The target is enoyl-CoA hydratase from Paracoccus.

Target sequence: MNRTRAGLMIAVLILAACRFPTDPDHTAQSVEGGTLKVGALTPLETTDRTAVERIAAAFDADLRIIENDPHRLFAMLEEGSVQIVAGNIPEDTPFKSSVALTDPIGDLRLSGETKQRVLAVKQGENAFLIRVNRALARSAHE

Starting nanobody (VHH), numbered sequentially along the chain: QVQLQESGGGLVQAGGSLRLSCAASGNIDGDYWSGWYRQAPGKEREFVAAINPDGRTSYADSVKGRFTISRDNAKNTVYLQMNSLKPEDTAVYYCASFWWDYWGQGTQVTVSS

Here is the predicted structure of the unmutated complex.
């Protein structure tokens, strides 16, 4: 009886399907070939600007930068009005429990300390985050 | 390390005014936004106002037109001028820095009717 092998293959497929969580907002799909809206906490310095430009290019998207205060921008991130928040964000940001952070994109000199510079994306958009981090890692292809 | 210290809270009658201060100590390189939040007993902390180094401001709807945030970069101090105070403005007011590594201890504002 090969029902044990058939049951194992079905169980493996079910487990694999359950291990690929769907992004609730489908951010990667909405940005692909469209517009990447980036909330800027400050006029973007070269490191932040270069990072978001590379992400937009990886999605074949037009880049749109929206400047605002931190409270408004993180609210816009949560509601999906922007897909990324940028602008001198340290990896130990007090918003880290409310957002997902990218891999470090460089150093940040802040308050006399050197910290890791990151970008913020909406929590739960994990496929988007994976693609963002992949785009950031490919910066050496210039 | 940056430390933030609020001051200027107190008891005031409805319709009155208070001016809160938030003094920063230590090195504040790269500080672009500063702001005020408040928390009434049993409620979640809510946004009040924010200002960046260029002087751009943002306000919660509940305080717009009554509160004014300002900044003195030479003194590393942010101010919140609160006019036309109402009993619902009663809260602990906290200042926070844009770089997110510190919140102040808070200053109590009590508005009596």

All structures and outcomes here come from comparing computed models of the complex, and none is measured.

## Round 1: W33Y

For W33Y, the model expects binding to fall. This change in the binder's CDR1 loop trades tryptophan for a smaller aromatic ring. Neither version is placed reliably on the target, so no contact explains the drop, and the starting sequence remains the best design so far.

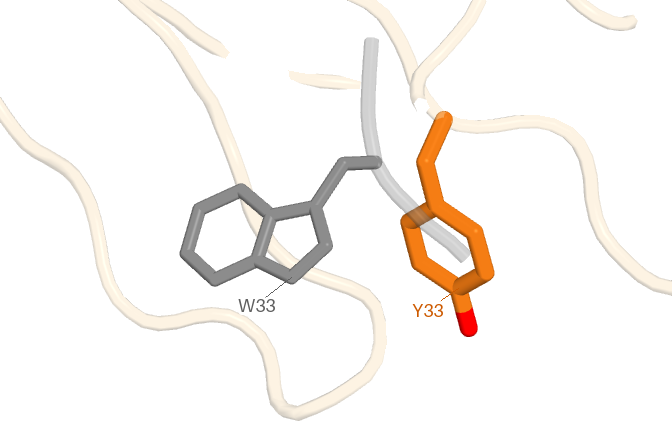
W33Y, with the old binder laid onto the new pose, the old side chain gray and the new one orange; target residues, otherwise blue, are too distant to draw. The close-ups each come from a single predicted structure, whose polar contacts are dashed; the description keeps to bonds found in a majority of the models.

## Round 2: I28Y+Y32V+A50G

According to the structural model, I28Y+Y32V+A50G decreases binding. CDR1 gains one ring and loses another, while CDR2 loses a methyl group. The pose is still uncertain, and none of the changes can be blamed individually.

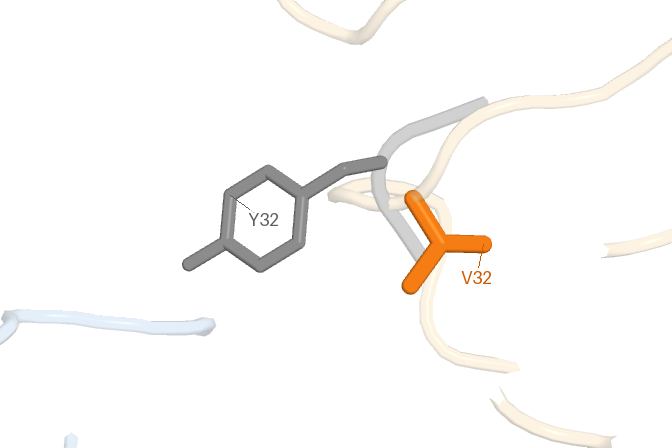
Y32V, with the old binder laid onto the new pose and no target residue near enough to draw.

## Round 3: Y32E

If Y32E is applied, binding is predicted to go down. An acid replaces an aromatic ring in CDR1. Both variants lacking Tyr32 have fared worse, which suggests the ring is useful, though there is no dependable pose to show why.

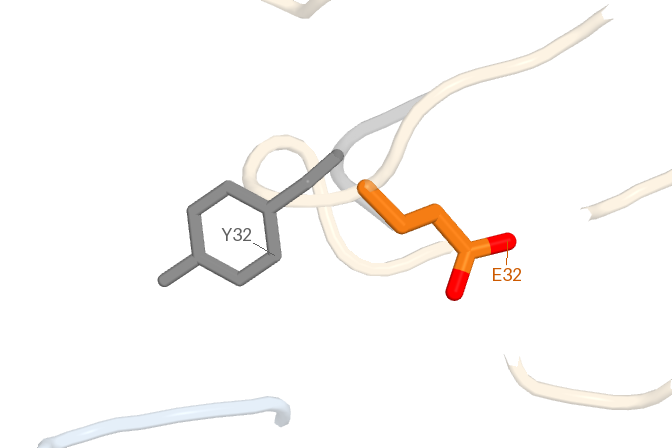
Y32E, with the old binder overlaid on the new pose and no target residue in range.

## Round 4: W100E

For W100E, the model expects weaker binding. This swaps a broad, mostly nonpolar side chain in CDR3 for a smaller, charged one. Trp100 appears to matter, but its contacts cannot be assigned with confidence.

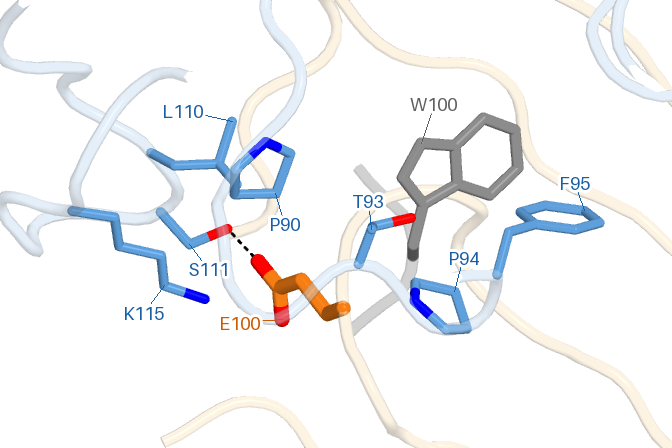
W100E near target residues including Pro90, Pro94, Phe95 and Leu110.

## Round 5: W33F

According to the model, W33F reduces binding. Phenylalanine, like tyrosine, keeps an aromatic ring but lacks tryptophan's size and ring NH. Either feature could matter, and the unsettled pose cannot tell us which.

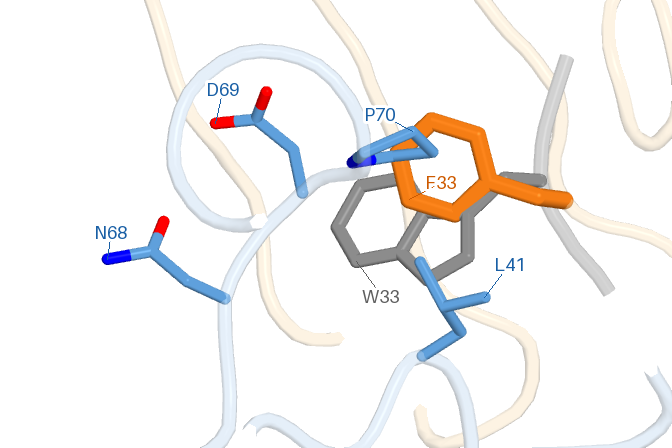
W33F beside target residues Leu41, Asn68, Asp69 and Pro70.

## Round 6: W33Y+F98D+D101L

With W33Y+F98D+D101L applied, predicted binding goes down. The CDR3 changes move a negative charge from position 101 to 98, and the pose stays unreliable. W33Y is unfavorable alone, so this says little about the other two.

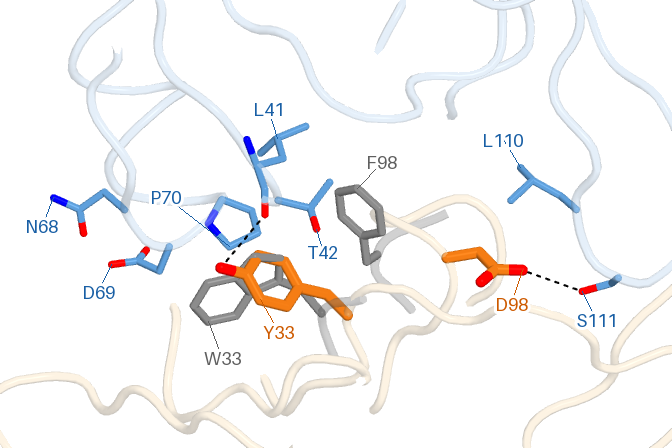
W33Y and F98D with target residues including Leu41, Asp69, Pro70 and Leu110.

## Round 7: N27S+W33N+W100V

For N27S+W33N+W100V, the model expects binding to drop. Besides shortening residue 27, this removes a tryptophan each from CDR1 and CDR3. There are no trustworthy contacts to read, but the result agrees with the single changes at 33 and 100.

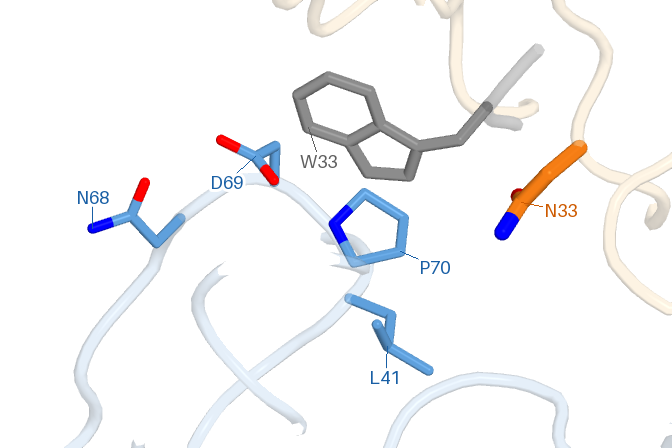
W33N beside target residues Leu41, Asn68, Asp69 and Pro70.

## Round 8: I28P

According to the model, I28P leaves binding about the same. Proline restricts the CDR1 backbone, with no evident benefit or cost to a binder that has no settled pose. The change is not kept.

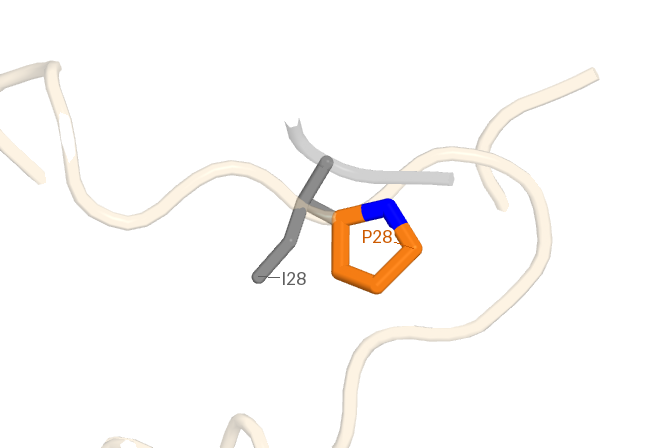
I28P, with the old binder laid onto the new pose and no target residue close enough to show.

## Round 9: G30N+S58N+F98M

If G30N+S58N+F98M is applied, binding is predicted to stay roughly flat. CDR1 and CDR2 each gain an amide, and a flexible methionine replaces a CDR3 ring. Placement remains uncertain, and the starting sequence is still the best design so far.

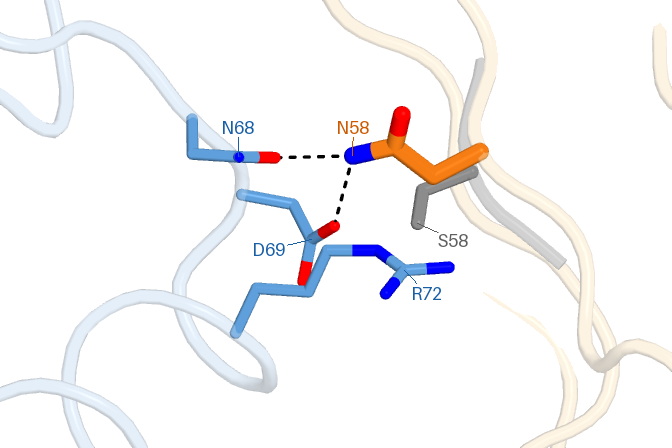
S58N near target residues Asn68, Asp69 and Arg72.

## Round 10: S58N+F98Q+Y102F

For S58N+F98Q+Y102F, the model expects binding to rise sharply, and the binder now takes a well-defined pose. In CDR2, Asn58 hydrogen-bonds to the target's Asn68 and Asp69 and rests against the latter. An amide can both donate and accept hydrogen bonds, which suits this polar loop.

In CDR3, Gln98 only grazes the target around Leu41, Thr42 and Pro70, and Phe102 makes no lasting contact. It is tempting to credit Asn58, but round 9 includes it without a gain, so the benefit may depend on its companions. All three changes carry forward.

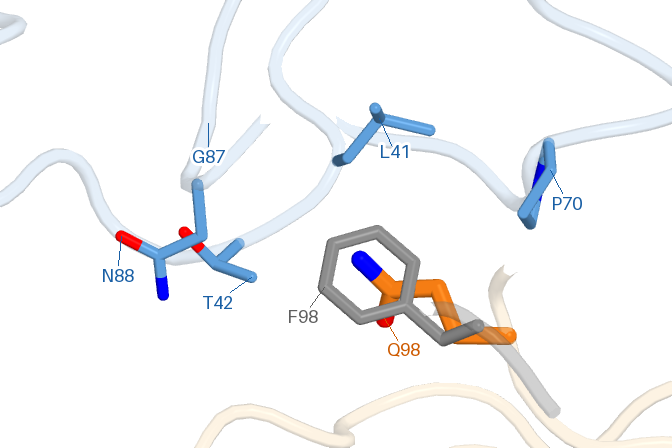
F98Q with target residues Leu41, Thr42, Pro70, Gly87 and Asn88.

## Round 11: D101K

According to the structural model, D101K increases binding. Asp101 in CDR3 lies against the target's Pro94, whereas Lys101 forms a salt bridge with the target's Asp92. That pairing plausibly outweighs the like charge of the target's Lys115 nearby.

Other contacts adjust too: the binder's Gln98 gains a hydrogen bond to target Ser111, and its Trp99 loses contact with target Leu110. Lys101 joins the best design so far.

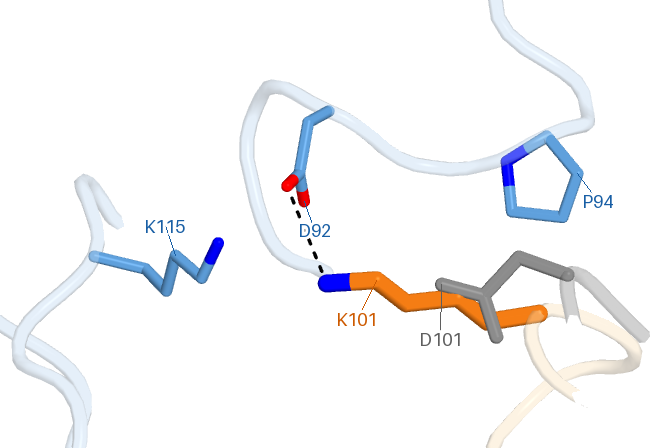
D101K with target residues Asp92, Pro94 and Lys115.

## Round 12: W99E

If W99E is applied, binding is predicted to go up. Trp99 in CDR3 lies against the target's Thr42, Asn88 and Pro90 and hydrogen-bonds to the Asn88 backbone. Glu99 instead sits against the target's Leu41, Thr42 and Pro70.

Those contacts hardly explain why an acid helps. Removing bulk may let the loop settle differently, since the binder's Lys101 now takes over the contacts with target Asn88 and Pro90. The change is kept.

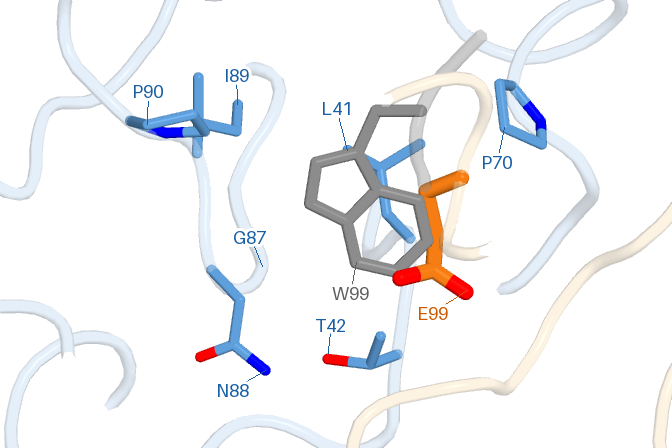
W99E among target residues including Leu41, Thr42, Pro70, Asn88 and Pro90.

## Round 13: R56G+E99F+F102Y

For R56G+E99F+F102Y, the model expects binding to fall steeply, and the pose becomes unreliable. In the best design so far, Arg56 in CDR2 hydrogen-bonds to the backbone of target Glu67. In CDR3, Glu99 meets target Leu41, Thr42 and Pro70, and Phe102 touches target Leu110.

Glycine removes the arginine side chain, phenylalanine returns a ring to 99, and tyrosine adds a hydroxyl at a nonpolar contact. Any of these could contribute, and none is kept.

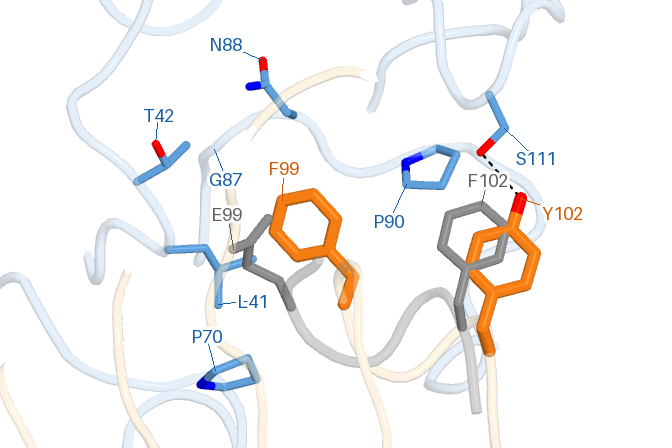
E99F and F102Y with target residues including Leu41, Thr42, Pro70 and Ser111.

## Round 14: Y32N+N58Y+F102M

According to the model, Y32N+N58Y+F102M greatly decreases binding. It removes the CDR1 ring that lies against target Thr42 and Pro43, the CDR2 amide that bonds to target Asn68 and Asp69, and the CDR3 ring at target Leu110. Disturbing all three patches may be why the binder can no longer be placed with confidence. The variant is dropped.

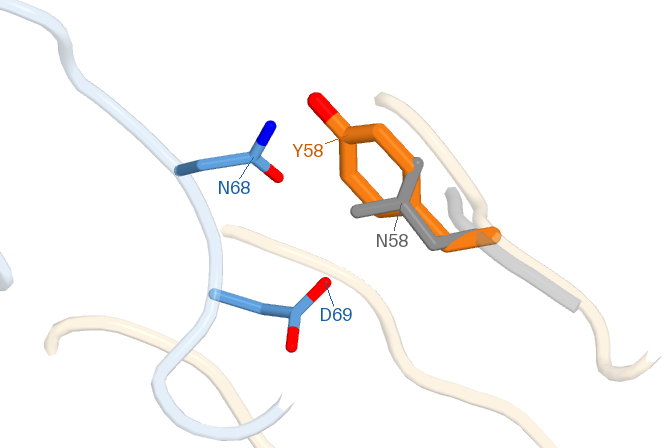
N58Y, with the variant laid onto the earlier design's pose beside target Asn68 and Asp69.

## Round 15: Q98F+W100Y+F102L

With Q98F+W100Y+F102L applied to CDR3, predicted binding goes far down, and the pose shifts. Trp100 lies against target Pro70 and Phe95, but Tyr100 meets target Leu110 and Ser111, hydrogen-bonding to the serine. Residue 98 goes from brushing target Leu110 to resting on Pro70, while Leu102 fails to keep the Leu110 contact that Phe102 makes.

Elsewhere, the binder's Asn27 leaves target Ser111 and its Glu99 leaves target Leu41 and Pro70, although its Asn58 gains packing against target Asp69. The new contacts apparently cannot repay the losses, and the best design so far stands.

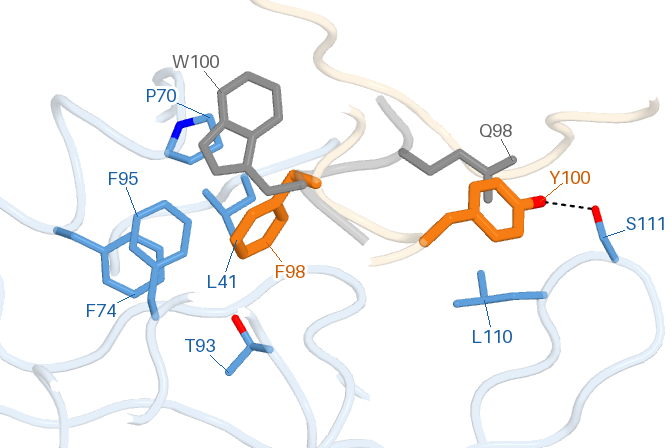
W100Y and Q98F, with the old binder laid onto the new pose, near target residues including Pro70, Phe95, Leu110 and Ser111.

## Round 16: Y32L+R56K+F102Y

For Y32L+R56K+F102Y, the model expects a large fall in binding. Where Tyr32 rests on target Thr42 and Pro43, Leu32 only skims Thr42 and Leu110. Lys56 keeps arginine's charge but loses its hydrogen bond to target Glu67. Residue 102 moves from target Leu110 to Ser111, and the binder's Asn58 adds packing against target Asp69.

These fairly conservative swaps suggest that side-chain shape matters here, though their effects cannot be separated. They are not kept.

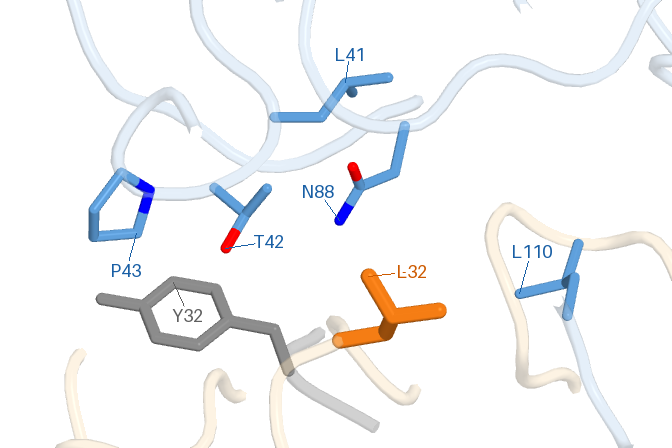
Y32L with target residues Leu41, Thr42, Pro43, Asn88 and Leu110.

## The resulting design

The best design overall comes from round 12 and carries S58N+F98Q+W99E+D101K+Y102F. It has a confidently modelled interface and is predicted to bind far better than the start.

Final sequence: QVQLQESGGGLVQAGGSLRLSCAASGNIDGDYWSGWYRQAPGKEREFVAAINPDGRTNYADSVKGRFTISRDNAKNTVYLQMNSLKPEDTAVYYCASQEWKFWGQGTQVTVSS

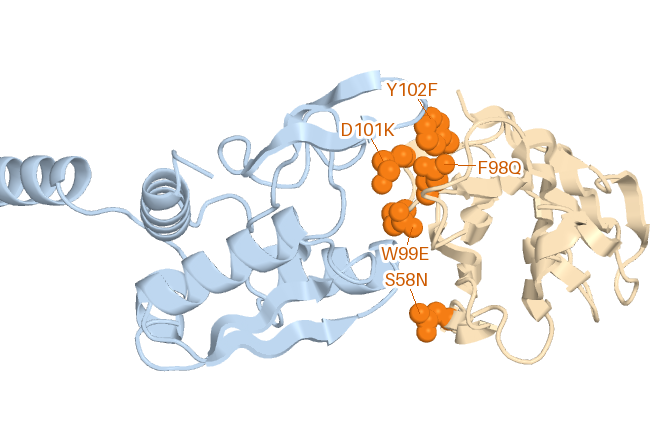
The whole final complex, with the target pale blue, the binder pale orange and the side chains that differ from the start as orange spheres.

## What this target wants

The predictions favor large aromatic side chains around the target's Pro70. The binder's Trp33 covers target Asn68, Asp69 and Pro70 and hydrogen-bonds to the backbones of Leu41 and Asn68, while its Trp100 lies against target Pro70 and Phe95. Further binder rings flank them: Tyr32 at target Thr42 and Pro43, framework Phe47 at target His71, and Phe102 at target Leu110.

Along the target's Glu67 to Asp69 stretch, the favored design offers hydrogen bonds from Arg56 and Asn58, with a small Ala50 alongside. In CDR3, single changes support glutamate over tryptophan at 99 and lysine over aspartate at 101. That lysine ends up bonding to the backbone of target Asn88 and lying along Pro90 and Leu110, so its length may count as well as its charge.

The predictions argue against shrinking Trp33, even to another aromatic, and against putting glutamate at binder positions 32 or 100. They also disfavor replacing Arg56, Asn58 or Phe102, though that evidence comes only from combined changes.